The target is a DUF6916 domain-containing protein from Comamonadaceae.

Target sequence: MTVELKRQDFMADAVAGLAFELPDGGRLALAVAELRDLPPISSRKEPFAVVLQGPANPAYAQGIVPLLHPVHGRCDVFAVPIARDAQKTLYELIFN

Starting minibinder sequence: SLRKIAEKFADAFLEHIKSKGKLSPEITDGLLKAQAWILWQEVKDEYGLTFEEFVEYLKEVVKER

Structure prediction before any mutation:
Amino acid sequence: MTVELKRQDFMADAVAGLAFELPDGGRLALAVAELRDLPPISSRKEPFAVVLQGPANPAYAQGIVPLLHPVHGRCDVFAVPIARDAQKTLYELIFN
Amino acid sequence: SLRKIAEKFADAFLEHIKSKGKLSPEITDGLLKAQAWILWQEVKDEYGLTFEEFVEYLKEVVKER
């Protein structure tokens, strides 16, 4: 089942336990670092971008990754690592 | 029409990456694909495009800007 993730799915209590699933079945814990509204392109009323913060390692390369959402379960998302330092890796997701 | 969707995509994409400041070409390409992924889910059945075909089309429309 494909669930349309919305801006509120990345706010407040909705993000407790947010993670990427690793290939070995482990979890890569995430926090929301930024939410930004985007101009509409097509049918989505409120497009947005979200920046997620995870540990510096392990890290996903750019691509489709399984996001474990505490409310919606396992969702495939396209993630882009946009920044990394010794403490963290930041990923951007875009929902148009 | 697909062309109108792609033109709106190009305008939105260029505005979004402009707002982020200087980005590497690798990150810029990644953000284009991230923005295209959700849109492609919406349009793929009507137009019969693979994700890769859709991305290449979007890149062409962006270049026209």

All structures here, and all verdicts on whether a mutation helps, harms or preserves binding, are computed rather than measured.

## Round 1

Problem: What does H16Y, in the binder's first helix, do to the starting design?

Solution: It ranks worse. Like His16, Tyr16 touches target Leu38 and hydrogen-bonds to Glu92, and it also reaches Arg36 and Ile94. However, binder Ala12, Gln35 and Leu39 all lose target Ile41, suggesting that the larger ring gains locally at a cost elsewhere in this design.

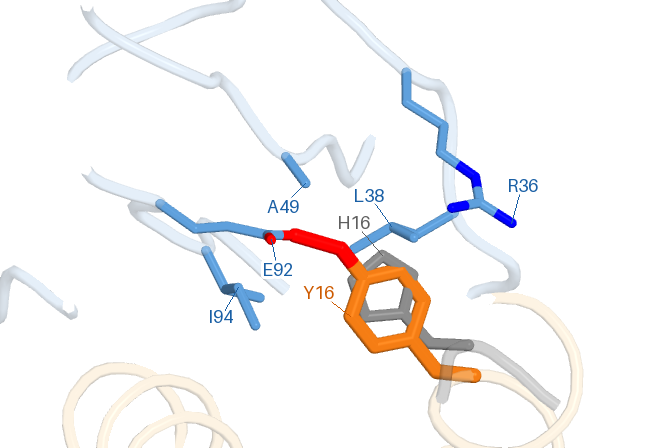
H16Y, with the old side chain in gray, the new in orange, and target residues including Arg36, Leu38 and Glu92 in blue. In every panel, a dashed line is a polar contact in that particular model; the text counts only contacts that most of the models share.

## Round 2

Problem: How does I27F+W37V, in the second helix, fare?

Solution: It comes out far behind in the prediction. Binder Ile27 originally meets target Ile82, and Trp37 covers target Ile64 and Phe78. The mutant cannot be placed reliably on the target, so its contacts offer no explanation.

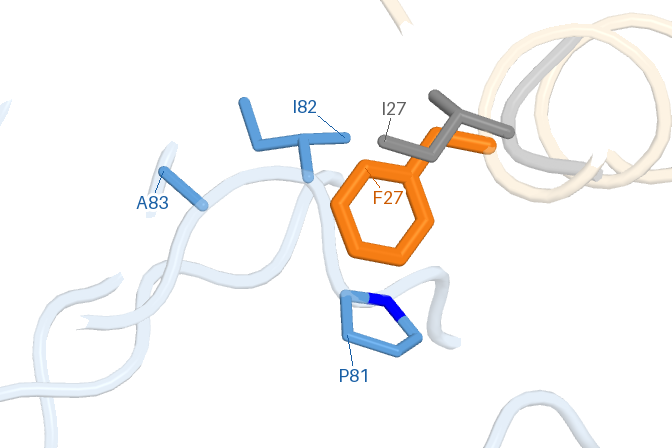
I27F beside target Pro81, Ile82 and Ala83.

## Round 3

Problem: What follows from W37F+I38N, at adjacent positions in the second helix?

Solution: The pair is predicted to be neutral. Phe37 keeps target Ile64 and Phe78 and adds Val77, so a smaller aromatic ring seems sufficient for this hydrophobic patch. Asn38 retains isoleucine's contact with target Phe95 but not Asn96. Neither mutation is kept.

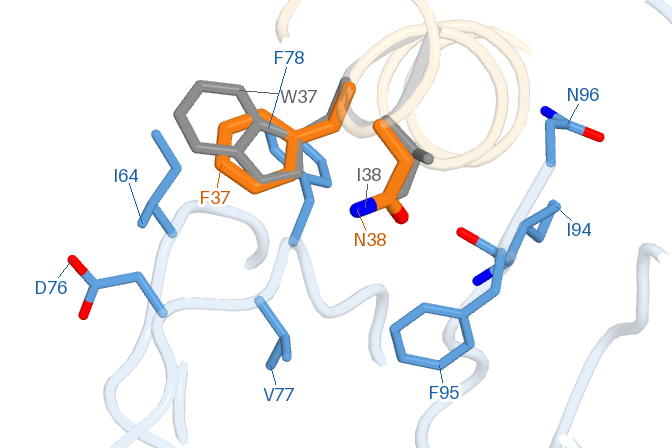
W37F+I38N with target Ile64, Phe78, Phe95 and Asn96.

## Round 4

Problem: How does W37Y alone compare with the starting design?

Solution: It ranks about the same and is not adopted. Tyr37 lies against target Ile64 and Phe78 as tryptophan does, again suggesting that one ring is enough.

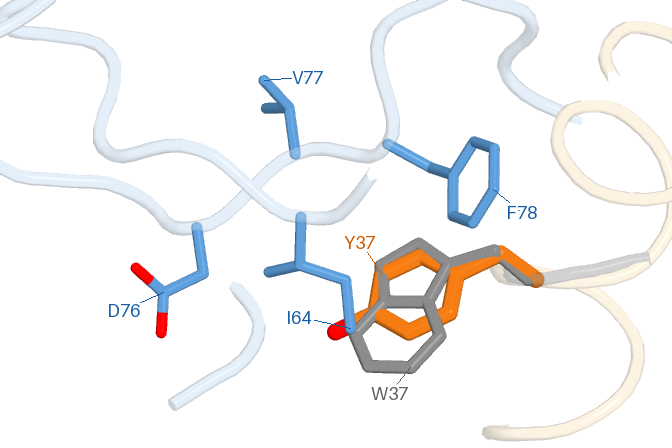
W37Y near target Ile64, Val77 and Phe78.

## Round 5

Problem: K8W+E26Y replaces a charge with an aromatic ring in each of the first two helices. What is the effect?

Solution: The design is less likely to bind, by the model. Trp8 keeps target Ile41 and adds Ser42, while Tyr26 turns a marginal contact with target Gln62 into packing and a backbone hydrogen bond. Losses may outweigh these gains: binder Phe9 leaves target Ile41, and Gln35 loses its backbone hydrogen bond to target Asn96.

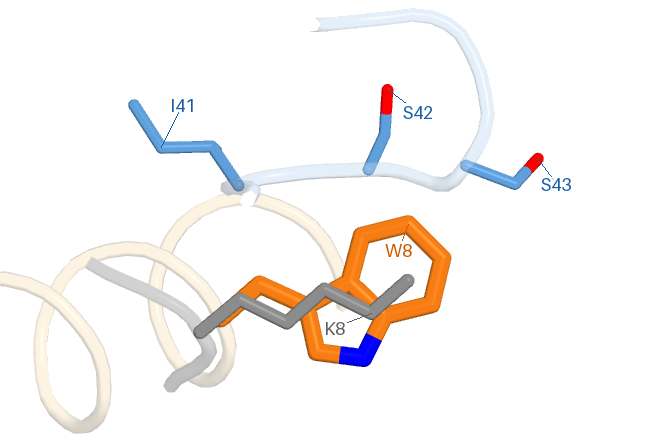
K8W alongside target Ile41, Ser42 and Ser43.

## Round 6

Problem: I27V+A34L shrinks one second-helix side chain and enlarges another. How does it rank?

Solution: It ranks far worse. Val27 still meets target Ile82, and Leu34 adds target Val80, Glu92 and Leu93 to alanine's Phe78 and Ile94. Yet binder Lys33 loses target Phe78, and Lys8 and Gln35 lose target Ile41. Leucine may prop the helix away from the strands, though its effect is not isolated.

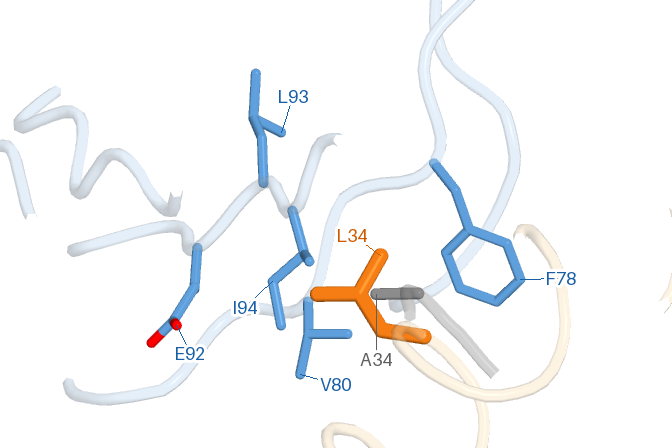
A34L among target Phe78, Val80, Glu92 and Ile94.

## Round 7

Problem: What comes of H16K+K20R+Q35E+E42H, which redistributes charge over the first two helices?

Solution: The set is predicted to be deleterious. Arg20 preserves the salt bridge to target Glu92, but Lys16 lacks histidine's hydrogen bond to it. Glu35 loses target Ile41, and His42 gives up glutamate's hydrogen bonds to target Ser42 and Ser43. The lost polar bonds plausibly contribute.

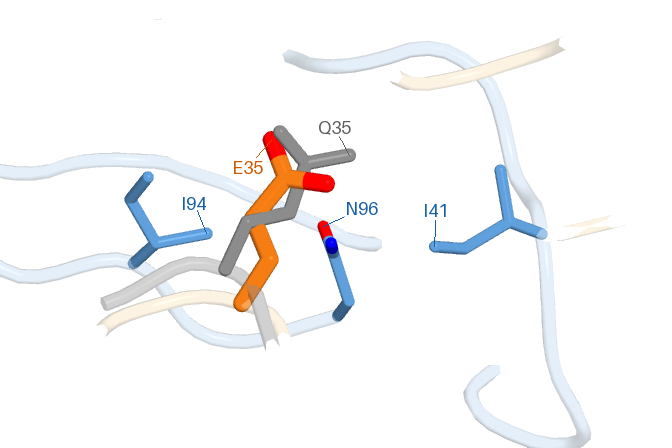
Q35E with target Ile41, Ile94 and Asn96.

## Round 8

Problem: Where does L31H+Q35R, on successive turns of the second helix, place?

Solution: It comes out far behind in the prediction. His31 loses leucine's contact with target Val80 and hydrogen-bonds to Glu92, while binder His16 loses its own bond to that glutamate. Arg35 reaches target Leu38 and the Pro39 backbone but leaves Asn96. Polar and charged groups may be costly to bury in this largely hydrophobic area.

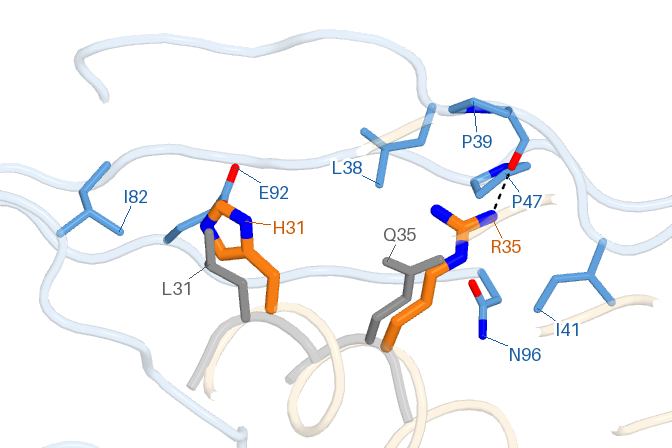
L31H+Q35R near target Leu38, Pro39, Ile41 and Glu92.

## Round 9

Problem: How does the model judge K20T+I27W+G30N+L39Y, spanning the first two helices?

Solution: It finds the design far less likely to bind. No trustworthy arrangement emerges to compare with the original, where binder Lys20, Ile27 and Leu39 meet target Glu92, Ile82 and Ile41, respectively. Threonine cannot form lysine's salt bridge, and, as in round 2, a ring at position 27 may be too bulky.

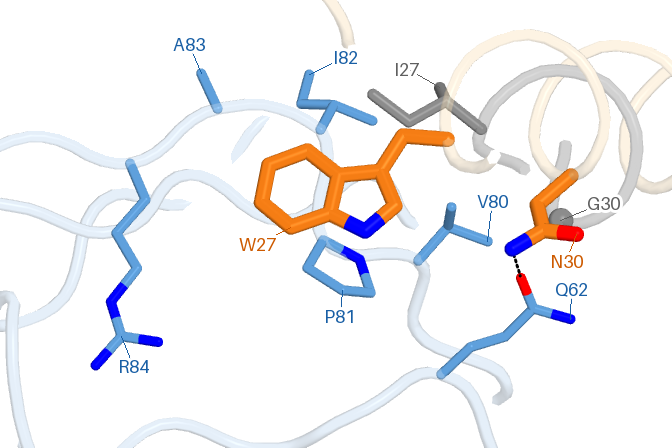
I27W+G30N beside target Gln62, Val80 and Ile82.

## Round 10

Problem: What happens with Q35W, in the middle of the second helix?

Solution: It ranks better and becomes the best design so far. Trp35 keeps target Ile41, Ile94 and the backbone hydrogen bond to Asn96, and extends to Leu38. Its broad ring probably covers these aliphatic side chains better than glutamine can. The gain comes even though binder Ile38 loses its packing against target Phe95 and Asn96.

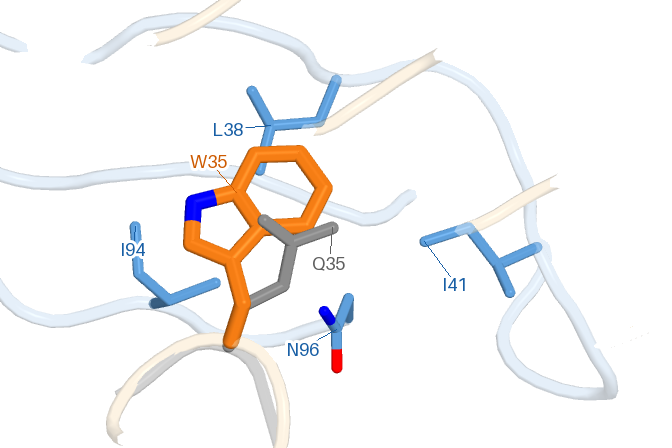
Q35W among target Leu38, Ile41, Ile94 and Asn96.

## Round 11

Problem: With Trp35 in place, what does H16Y+W37Y+I38N+K63N, spread over all three helices, do?

Solution: It is predicted to be beneficial, and all four mutations are carried forward. Tyr16 keeps the hydrogen bond to target Glu92 and settles against Arg36, Leu38 and Ala49. Tyr37 adds target Val77, and Asn38 hydrogen-bonds to the backbone of target Ile94, a residue that isoleucine only grazes. Binder position 63 stays off the interface.

H16Y alone ranks worse in round 1, so either its value depends on its surroundings or the other mutations outweigh it.

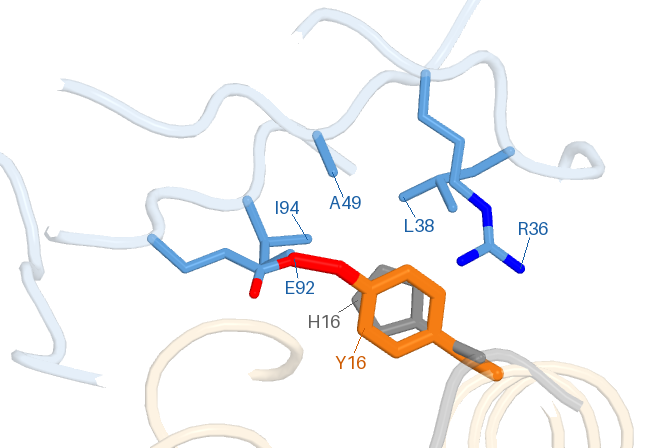
H16Y with target Arg36, Leu38, Ala49 and Glu92.

## Round 12

Problem: How does K8W+A12V+L31I+L39I, in the first two helices, compare with the best design so far?

Solution: It ranks far worse. Trp8, Val12 and Ile39 all touch target Ile41 and add contacts nearby, but binder Phe9 loses that residue. Ile31 only skims target Val80 and Glu92, where leucine sits snugly. The three new beta-branched side chains may also suit helices poorly.

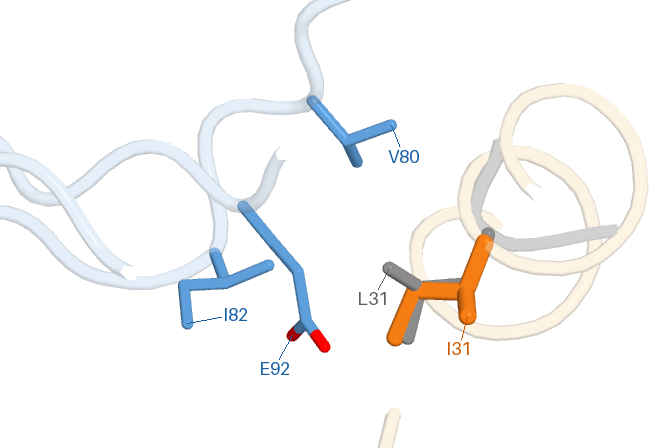
L31I near target Val80, Ile82 and Glu92.

## Round 13

Problem: What is the effect of K33R, in the second helix?

Solution: The prediction is neutral, and lysine stays. Arg33 rests against target Phe78 as Lys33 does, so either long, positive side chain appears to serve.

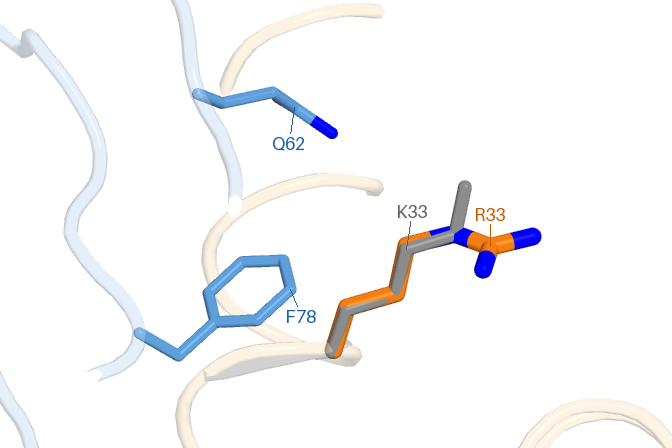
K33R beside target Gln62 and Phe78.

## Round 14

Problem: How does T28K+G30N+W35Y+Y37F, all along the second helix, perform?

Solution: It comes out about level in the prediction and is not kept. Tyr35 retains target Leu38, Ile41 and Ile94, and Phe37 retains target Ile64 and Phe78. Asn30 meets target Gln62 and Val80 more fully than glycine, while position 28 makes no lasting contact. Such gains may be offset by binder Phe9 losing target Ile41.

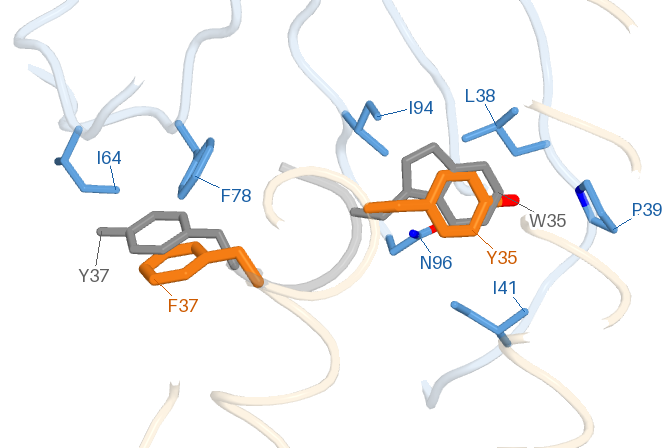
W35Y+Y37F with target Leu38, Ile41, Ile64 and Phe78.

## Round 15

Problem: What does K33R+F54S, in the second and third helices, yield?

Solution: It comes out ahead in the prediction and becomes the best design so far. Arg33 keeps target Phe78, and neither Phe54 nor Ser54 steadily touches the target. Since K33R alone is neutral, F54S appears to matter, by itself or together with it.

The contacts do not clearly explain why. A shift between the helices is possible, as binder Phe9 gains target Ser42 and Asn96, while Trp35 loses target Leu38 and trades its backbone hydrogen bond to Asn96 for packing.

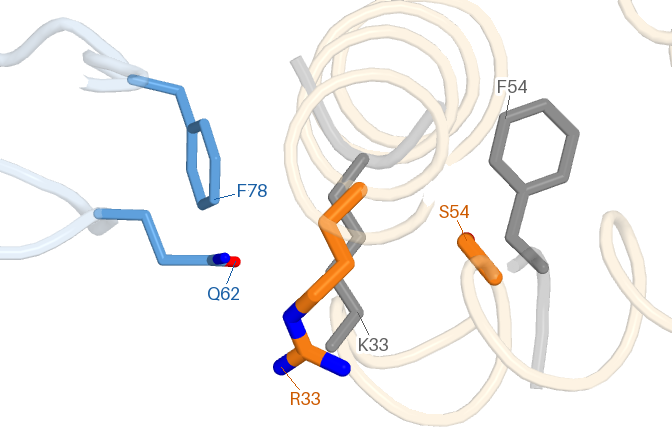
K33R+F54S, with target Gln62 and Phe78.

## Round 16

Problem: Where does F9Y+G30D+W35Y+Y37F, in the first two helices, rank?

Solution: It ranks worse. Tyr9 and Tyr35 both lose target Ile41, although Asp30 presses against target Gln62 and Val80, and Phe37 adds target Val77. Uncovering Ile41 or placing a charge beside Val80 could be responsible. W35Y and Y37F also belong to the neutral set of round 14, so neither is clearly at fault.

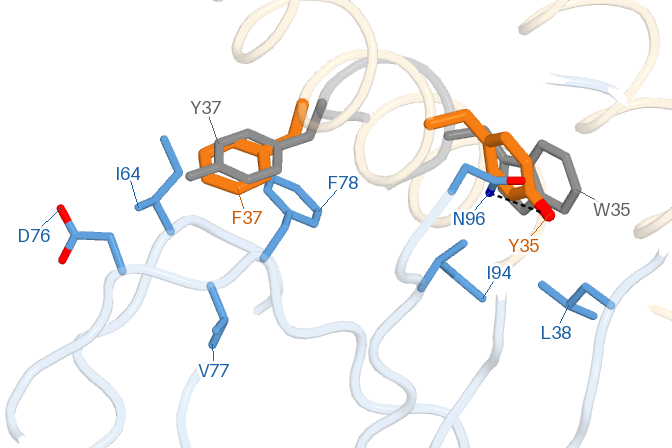
W35Y+Y37F near target Ile64, Phe78, Ile94 and Asn96.

## Round 17

Problem: What is predicted for F9I+G30M, in the first and second helices?

Solution: The pair is predicted to be strongly deleterious. Ile9 keeps target Ile41 but lacks phenylalanine's reach to Ser42 and Asn96. Met30 lies against target Gln62 and Val80, yet binder Trp35 loses target Ile41 and Glu42 loses its bond to the backbone of target Ser43. A looser fit to this loop may explain the drop.

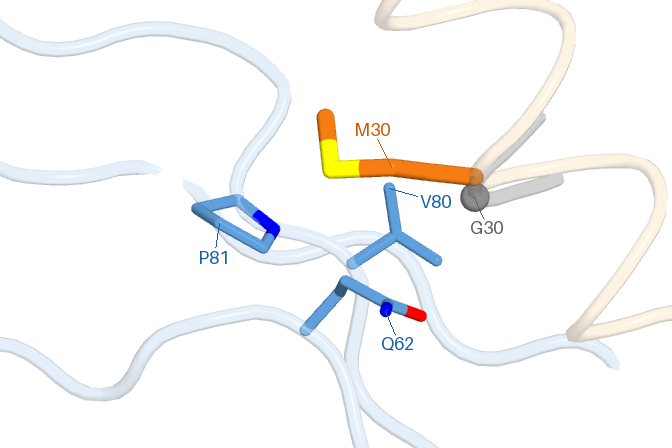
G30M beside target Gln62, Val80 and Pro81.

## The final design

The overall best, from round 15, carries H16Y+K33R+Q35W+W37Y+I38N+F54S+K63N. It ranks far better than the start, and its interface is predicted with confidence.

Final sequence: SLRKIAEKFADAFLEYIKSKGKLSPEITDGLLRAWAYNLWQEVKDEYGLTFEESVEYLKEVVNER

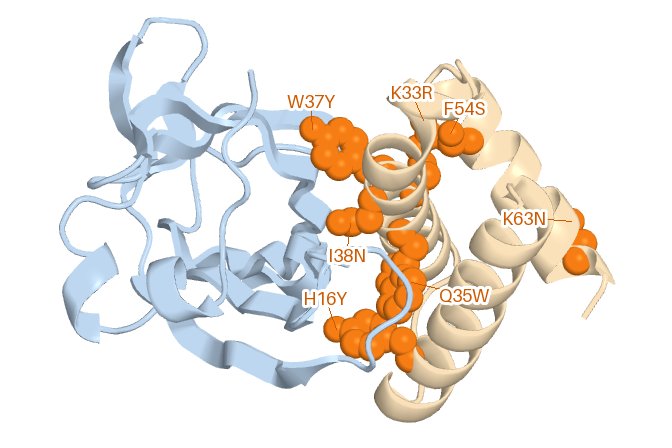
The final complex, with the target in pale blue, the binder in pale orange and side chains that differ from the start as orange spheres.

## What this target wants

The predictions favor a hydrophobic second-helix face across the target's strands: binder Ile27 on target Ile82, Leu31 on target Val80, and a small Ala34 against target Phe78 and Ile94. Position 35 does well with an aromatic ring over target Ile41 and Ile94, and tryptophan there is the only gain isolated by a single mutation. Position 37 appears to accept tryptophan, tyrosine or phenylalanine against target Ile64 and Phe78, and position 33 takes lysine or arginine. From the first helix, Phe9 covers the target's loop at Ile41 and Ser42.

Around this face, the favored design supplies polar partners. Binder Tyr16 and Lys20 engage target Glu92, Ser19 bonds to target Arg36, Asn38 to the target backbone at Ile94 and Asn96, and Glu42 to target Ser43.

The predictions disfavor designs with a ring at binder position 27, histidine or isoleucine at 31, leucine at 34, a charge at 35, or a replacement for Phe9 or Glu42, although each was tried only alongside other mutations. Added contacts often fail to help when others are lost, particularly around target Ile41.